# An antibody against the loops of a YjgF-like protein

A phenylalanine on a surface loop was the landmark of this site on a YjgF-like protein from leotiomyceta. The binder was an antibody Fv, numbered here sequentially along each chain. All structures and binding effects were computed, not measured, and may be mistaken.

Target: MSGKKVPVLTQDAPVPMPILSQGIVYKGVVYVSGSLGIIPSTGKFVDGTVADRTDQIFRSISAILKTAGSSLNSLIKVNIFLTNMSEFSTMNEAYAKNMPSGVMPVRTCVAVKGLPFGSDVEIECMAALE

Starting design: VH: QVQLQESGPGLVAPSQSLSITCTVSGFSLITFPVNWVRQPPGKGLEWLGMIWEGGITSYNSALKSRLSISKDNSKSQVFLKMNSLHTDDTARYYCARQGLYSFDYWGQGTTLTVSS VL: DIVLTQSPASLSASVGETVTITCRASGNIEKGLAWYQQKQGKSPQLLVYYASNLEDGVPSRFSGSGSGTQYSLKINSLQPEDFGSYYCQHYYYLPLTFGGGTKLEIK

This is the structural model for those sequences.
Amino acid sequence: MSGKKVPVLTQDAPVPMPILSQGIVYKGVVYVSGSLGIIPSTGKFVDGTVADRTDQIFRSISAILKTAGSSLNSLIKVNIFLTNMSEFSTMNEAYAKNMPSGVMPVRTCVAVKGLPFGSDVEIECMAALE
Amino acid sequence: QVQLQESGPGLVAPSQSLSITCTVSGFSLITFPVNWVRQPPGKGLEWLGMIWEGGITSYNSALKSRLSISKDNSKSQVFLKMNSLHTDDTARYYCARQGLYSFDYWGQGTTLTVSS
Amino acid sequence: DIVLTQSPASLSASVGETVTITCRASGNIEKGLAWYQQKQGKSPQLLVYYASNLEDGVPSRFSGSGSGTQYSLKINSLQPEDFGSYYCQHYYYLPLTFGGGTKLEIK
Repeated sequence: MSGKKVPVLTQDAPVPMPILSQGIVYKGVVYVSGSLGIIPSTGKFVDGTVADRTDQIFRSISAILKTAGSSLNSLIKVNIFLTNMSEFSTMNEAYAKNMPSGVMPVRTCVAVKGLPFGSDVEIECMAALE
Repeated sequence: QVQLQESGPGLVAPSQSLSITCTVSGFSLITFPVNWVRQPPGKGLEWLGMIWEGGITSYNSALKSRLSISKDNSKSQVFLKMNSLHTDDTARYYCARQGLYSFDYWGQGTTLTVSS
Repeated sequence: DIVLTQSPASLSASVGETVTITCRASGNIEKGLAWYQQKQGKSPQLLVYYASNLEDGVPSRFSGSGSGTQYSLKINSLQPEDFGSYYCQHYYYLPLTFGGGTKLEIK
């Protein structure tokens, strides 16, 4: 089974664009595509602040990880992309509430010129299978 | 206000090439894909292809050998080129913005007639 | 390629009637389906996305439903402004494809 990648798909996260998967399981690791603060059933961004969109992102990531046989408790690495670094503190409040107790994942947060569909935050991650 | 507007040559001879420009405003080509769709007179809609926000292109399988889509993000323009035109390529050509689950904004379209 | 088969190809109905247009996909498209209305001489306009969500500003007499390979668009209490052509379109696989269309004519 080593060397074979397995796609992850759940209706509890936004439907992926045709050129990507929601997640891939490979050699005991779940790789999760960048997630946006989108309500899966409507395809609309969550209203409010970047914190509200961050919370929705982690709901989507959690659904993808659960489908793969993992969870937020097994996060290894989290990459966060913002369009405006002045939003960092507000994003980080929601981020902290979604983190597990125990060993924290490694993290990078950077500002970018733009994100898909005009989003203000996008988060990708990796997690260990449980 | 999201807008897309197509402009093209109107009339082209068979065997020549088509070049149509889609000029967009109210959104950035860095963050949204754009699709090309055509409609022959009295017929249905046919997807031609798209350019993803990062610049990757995807094409209708039957037309792939004749199509080229490109863009200039700084000018807010998307370009459709089609070689080896036939009279069957006579149609109204639209550009449309790709939303998350649909084509949410369409241009008014531009008519191409392929005739000697 | 996913083929979308719309039926009927044309339909005549009276104002006030309820009509249903169907769209069958040649493979499972996971609710990745949209419906567009095109009035004569105009660009298509989005009605429904993700099989059942109404676009903002679309009258509530329109509704979409379906999953897997079977989808439908229902128009309750047909109005004169509803006549035109209707297209389904999927976005789950490449290439993206449209159904053949349904022309709705008022009796």

At the start, heavy-chain T31, F32 and L100 met target F117, while heavy-chain W52 lay against target M17, P18 and I19. Heavy-chain Y101 and the light chain covered target V15 and the P40–K44 loop. Each round was compared with the reference, the best design up to that point.

## The K113–G118 loop and the L9 edge of the target

Round 1 combined heavy-chain T31S with light-chain E30R, G32A and Y93A, and binding was predicted to be better. Heavy-chain S31 kept the backbone hydrogen bond with target F117 and traded packing for a hydrogen bond to the target's L115 backbone. Light-chain R30 reached target L9, A32 grazed target V15, and A93 stayed marginal at target P18. All four changes were carried forward, their separate contributions unresolved.

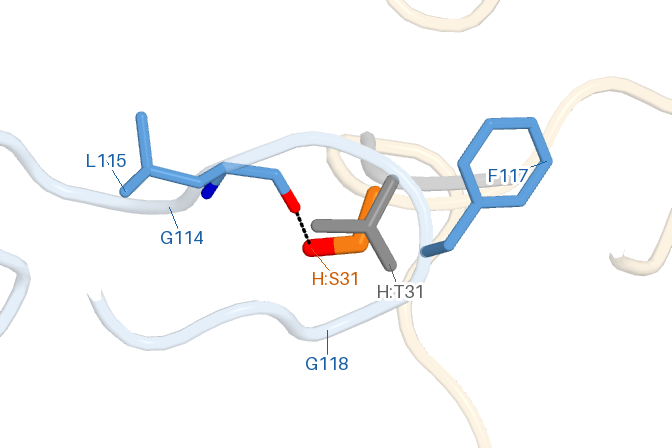
Heavy-chain T31S beside target G114, L115, F117 and G118, with the old side chain gray, the new one orange and the target blue. Here and below, any dashes link polar atoms that lie close in one sampled model; the description keeps to bonds found in a majority of the models.

In round 2, light-chain R30K lowered predicted affinity relative to the reference. Lysine only brushed target L9, where arginine had packed. Both are positive, so arginine's reach and flat guanidinium group may have mattered, although contacts also shifted elsewhere.

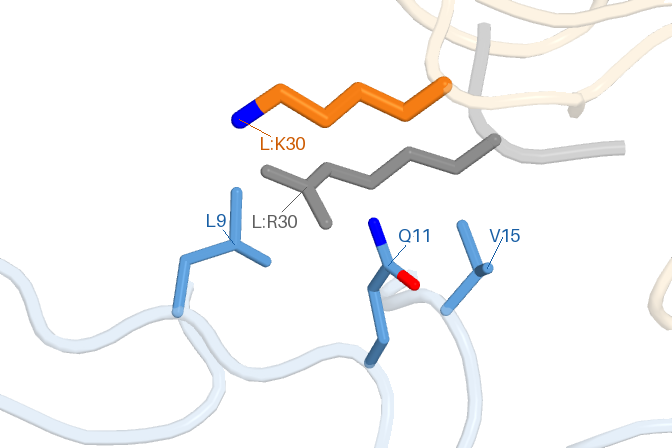
Light-chain R30K with target L9, Q11 and V15.

For heavy-chain I30Y in round 3, computed affinity was essentially unaltered. Tyrosine gave up most of isoleucine's contact with target K113, suggesting that this packing contributed little. Isoleucine was kept.

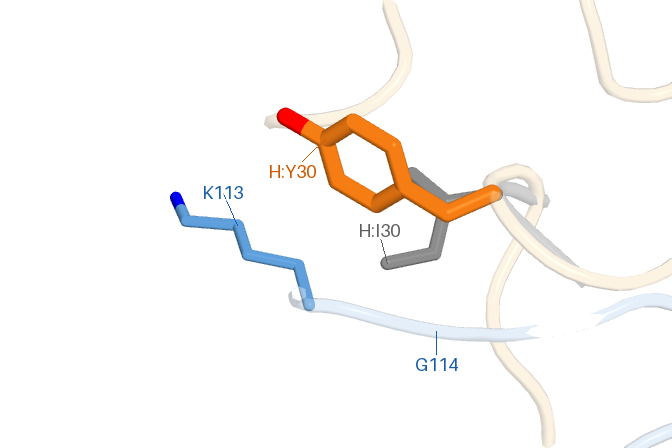
Heavy-chain I30Y with target K113 and G114.

Following heavy-chain I30Q and light-chain R30V in round 4, the Fv was expected to bind far less tightly. Glutamine left target K113, and the short valine met target Q11 instead of L9. Heavy-chain W52 also lost target P18. The two preceding rounds made the missing arginine the likelier cause, but neither change was tested alone.

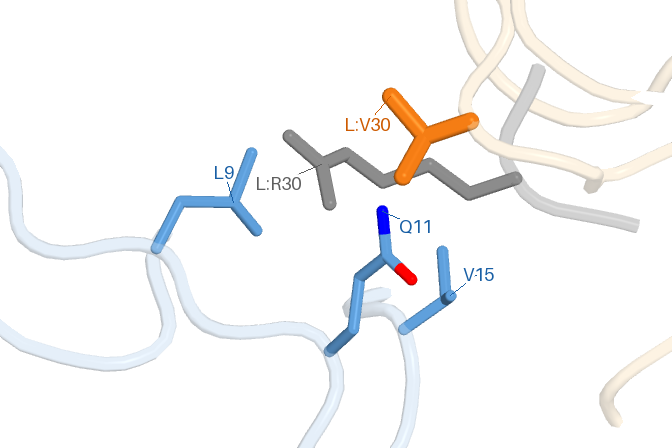
Light-chain R30V with target L9, Q11 and V15.

## Around target M17, P18 and I19

Carrying heavy-chain W52M, the round 5 design was modelled as a weaker binder than the reference. Tryptophan had spanned target M17, P18 and I19, whereas methionine held only I19. A narrow, flexible side chain apparently could not cover this hydrophobic stretch as the broad ring did.

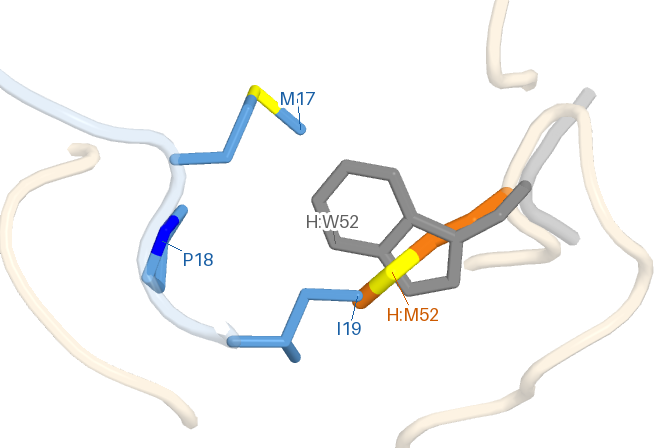
Heavy-chain W52M with target M17, P18 and I19.

When heavy-chain S58D and light-chain Y91S were made in round 6, predicted binding was better. Before and after, these positions only skimmed target I19 and P18, respectively, so the contacts did not explain the gain. Both changes entered the reference.

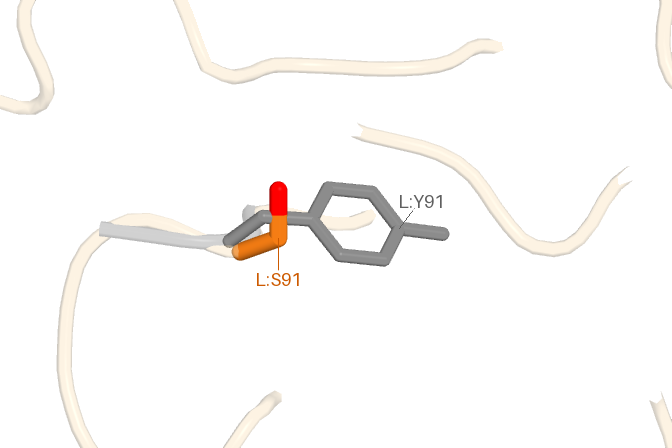
Light-chain Y91S, with no target residue near enough to draw.

## Target F117 and the V15–I19 stretch

In round 7, heavy-chain F32D with light-chain R30K sharply lowered computed affinity. Aspartate hydrogen-bonded to the target's F117 backbone, but the ring's packing against target F117 and G118 disappeared, as did the hydrogen bonds from heavy-chain S31. Lysine again loosened contact with target L9. A charge probably suited the aromatic patch poorly, though the lysine may have shared the blame.

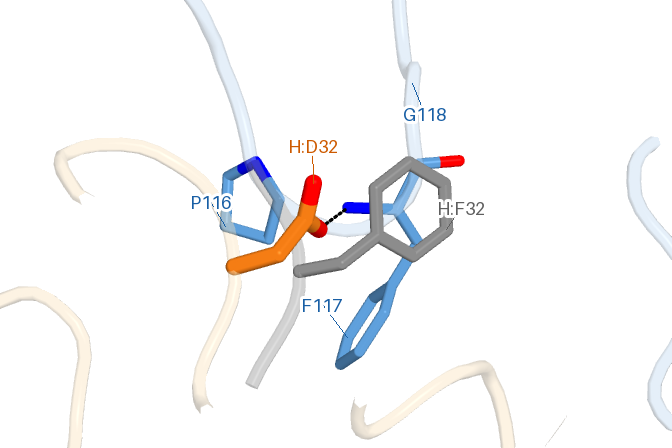
Heavy-chain F32D with target P116, F117 and G118.

For the light-chain reversion A32G in round 8, predicted affinity was compromised. The faint contact with target V15 vanished with the methyl group. Alanine may have filled a small gap or stiffened its loop, and it was retained.

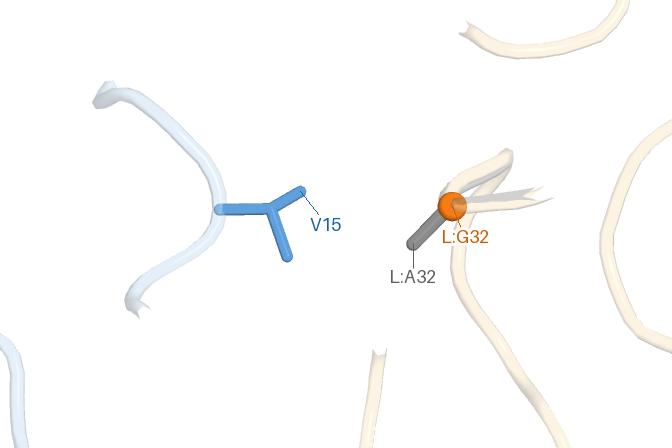
Light-chain A32G with target V15.

After light-chain A93Y and L94M in round 9, the Fv was expected to bind about as tightly as the reference. Tyrosine remained at the fringe of target P18, and methionine rested against that proline as leucine had, plausibly an equivalent nonpolar contact. Neither was adopted.

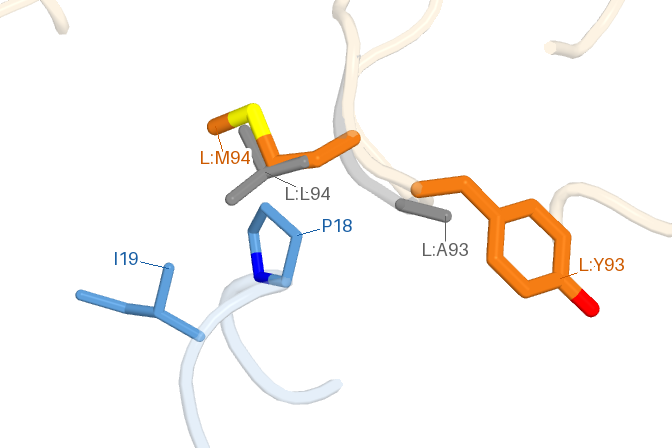
Light-chain L94M and A93Y with target P18 and I19.

With heavy-chain S31T, F32V and D58Y plus light-chain Y49K, the round 10 design was a weaker binder in the prediction. Heavy-chain positions 31 and 32 disengaged from the target's F117 loop. Light-chain K49 lost the tyrosine's contact with target K44, perhaps through charge repulsion. New contacts, including heavy-chain Y58 against target I19, evidently did not compensate.

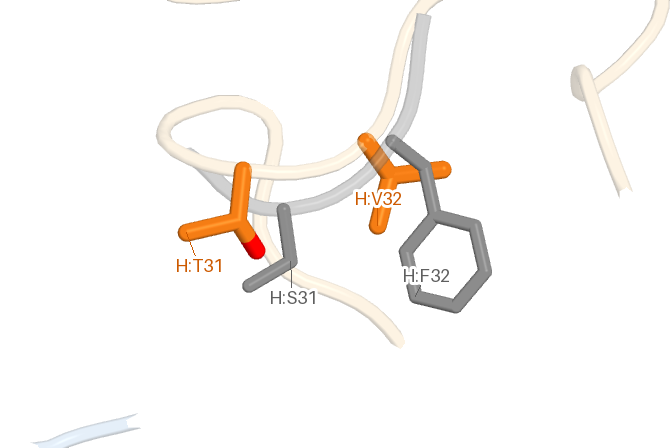
Heavy-chain S31T and F32V, with the old binder laid onto the new pose and no target residue near enough to draw.

When light-chain L94F was made in round 11, modelled binding was poorer. Phenylalanine kept leucine's contact with target P18 and added I19, while heavy-chain W52 lost P18. The rigid ring may have fitted this space less well than an aliphatic side chain.

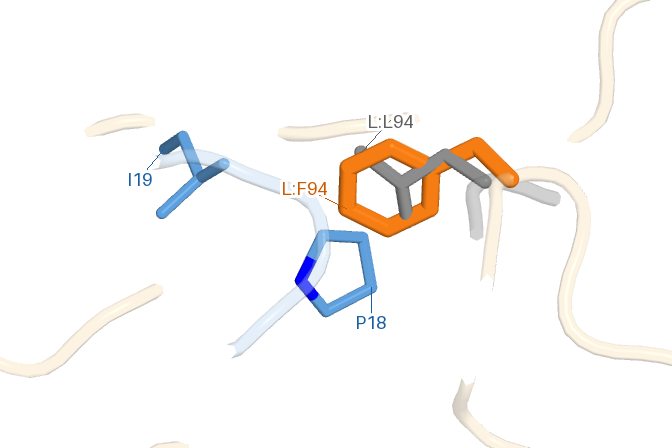
Light-chain L94F with target P18 and I19.

## CDR-H3 and the surrounding antibody loops

In round 12, heavy-chain G99F raised predicted affinity over the reference, still the round 6 design. Glycine had scarcely reached target F117, whereas phenylalanine packed against both F117 and F45 of the target, probably filling space beside their rings. Light-chain R30 lost its packing with target L9, so that contact seemed dispensable here. The change was carried forward.

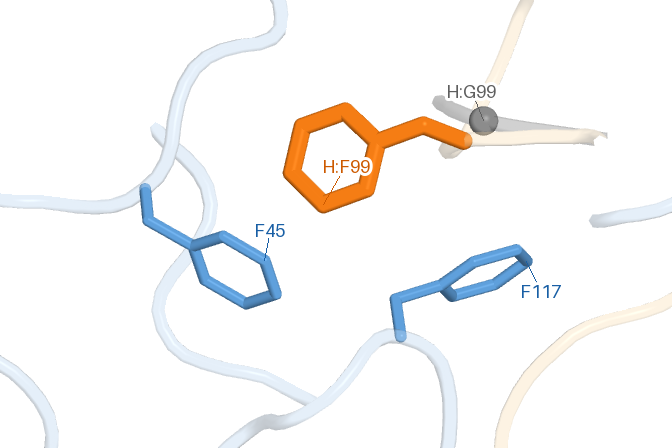
Heavy-chain G99F with target F45 and F117.

For heavy-chain E53D with light-chain A93Y in round 13, computed affinity was about unchanged. Either acid only grazed target P116, and the light-chain position stayed peripheral to target P18. The reference stood.

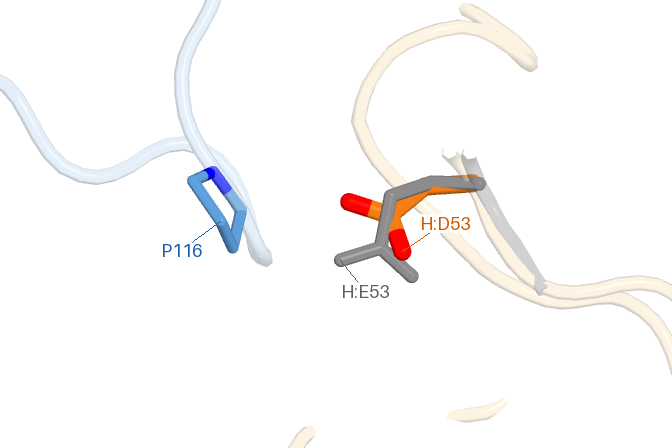
Heavy-chain E53D with target P116.

Following heavy-chain I30T and D58S and light-chain A93Y and L94F in round 14, the Fv was expected to bind less tightly. Threonine lost target K113, while serine and tyrosine remained marginal. Phenylalanine again met target P18 and I19, this time without costing heavy-chain W52 a contact. Round 11 made it a suspect, but removing the aspartate could also have mattered.

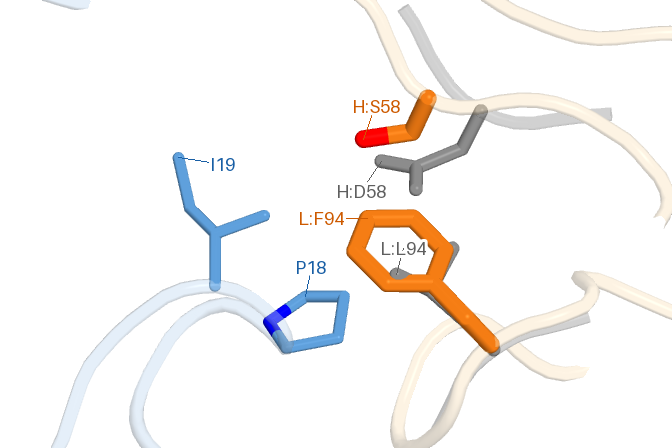
Light-chain L94F and heavy-chain D58S with target P18 and I19.

Carrying heavy-chain F32W and I56A and light-chain Y50I and A93T, the round 15 design was predicted to be a far weaker binder. Light-chain Y50 had packed against target V15, T42 and G43 and hydrogen-bonded to the P40 backbone; isoleucine, lacking both ring and hydroxyl, merely brushed T42 and G43. Heavy-chain W32 kept target F117 but lost G118. The other two positions had little contact to lose, so the aromatic replacements were the likelier causes.

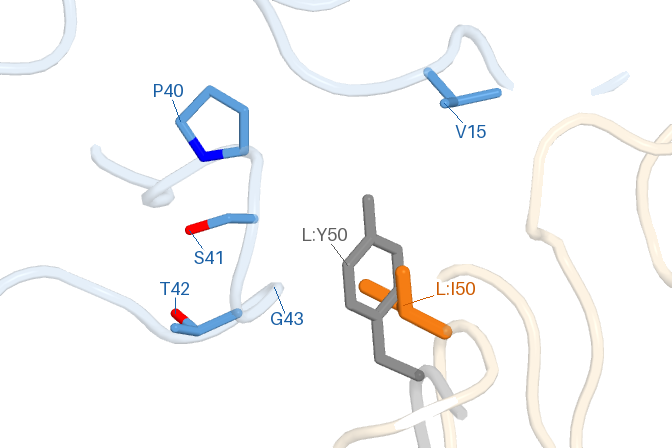
Light-chain Y50I with target V15, P40, S41, T42 and G43.

When heavy-chain Q98L was made in round 16, predicted binding was comparable. Glutamine had lightly touched target M17 and F117, and leucine settled against F117. The firmer contact brought no evident benefit, and glutamine stayed.

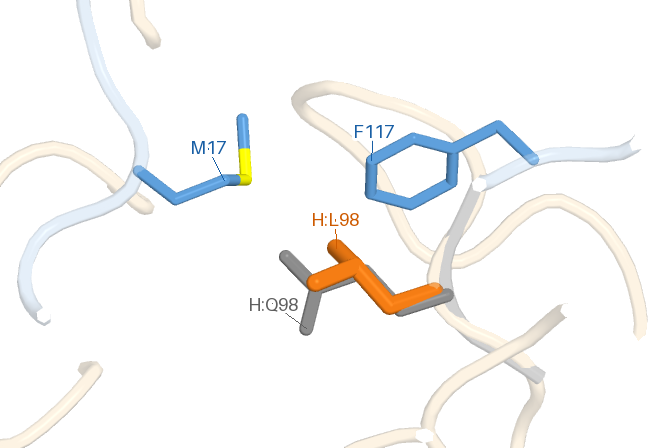
Heavy-chain Q98L with target M17 and F117.

## The whole interface

The round 12 design was the best overall, with far better predicted binding than the start and a confidently modelled interface. It carried heavy-chain T31S, S58D and G99F and light-chain E30R, G32A, Y91S and Y93A.

Final design: VH: QVQLQESGPGLVAPSQSLSITCTVSGFSLISFPVNWVRQPPGKGLEWLGMIWEGGITDYNSALKSRLSISKDNSKSQVFLKMNSLHTDDTARYYCARQFLYSFDYWGQGTTLTVSS VL: DIVLTQSPASLSASVGETVTITCRASGNIRKALAWYQQKQGKSPQLLVYYASNLEDGVPSRFSGSGSGTQYSLKINSLQPEDFGSYYCQHSYALPLTFGGGTKLEIK

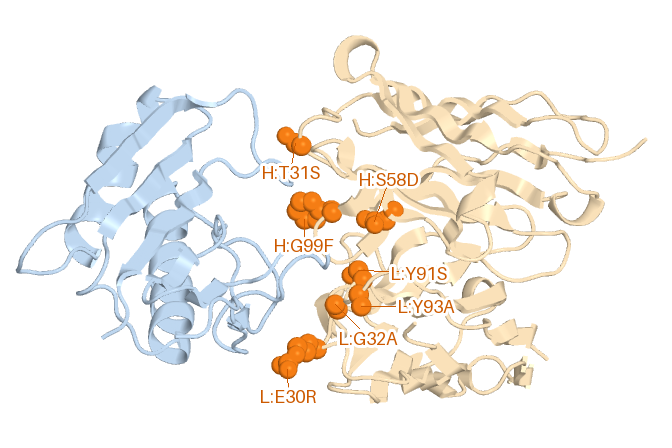
The final complex, with the target pale blue, the binder pale orange and side chains that differ from the start as orange spheres.

The predictions favored aromatic cover for the target's hydrophobic loops, supported by hydrogen bonds to its backbone. Around target F117 and F45, that meant heavy-chain F32, F99 and L100, with the small, polar S31 bonding alongside. Target M17–I19 suited the broad ring of heavy-chain W52, with leucine or methionine at light-chain 94. Target V15 and P40–K44 were served by tyrosines, notably heavy-chain Y101 and light-chain Y49 and Y50, though none was varied alone.

At the edges, the predictions preferred light-chain R30 to lysine and A32 to glycine, and favored heavy-chain D58 and light-chain S91 as a pair. They argued against methionine at heavy-chain 52 and phenylalanine at light-chain 94 and, from combined changes only, against replacing heavy-chain F32 or light-chain Y49 and Y50.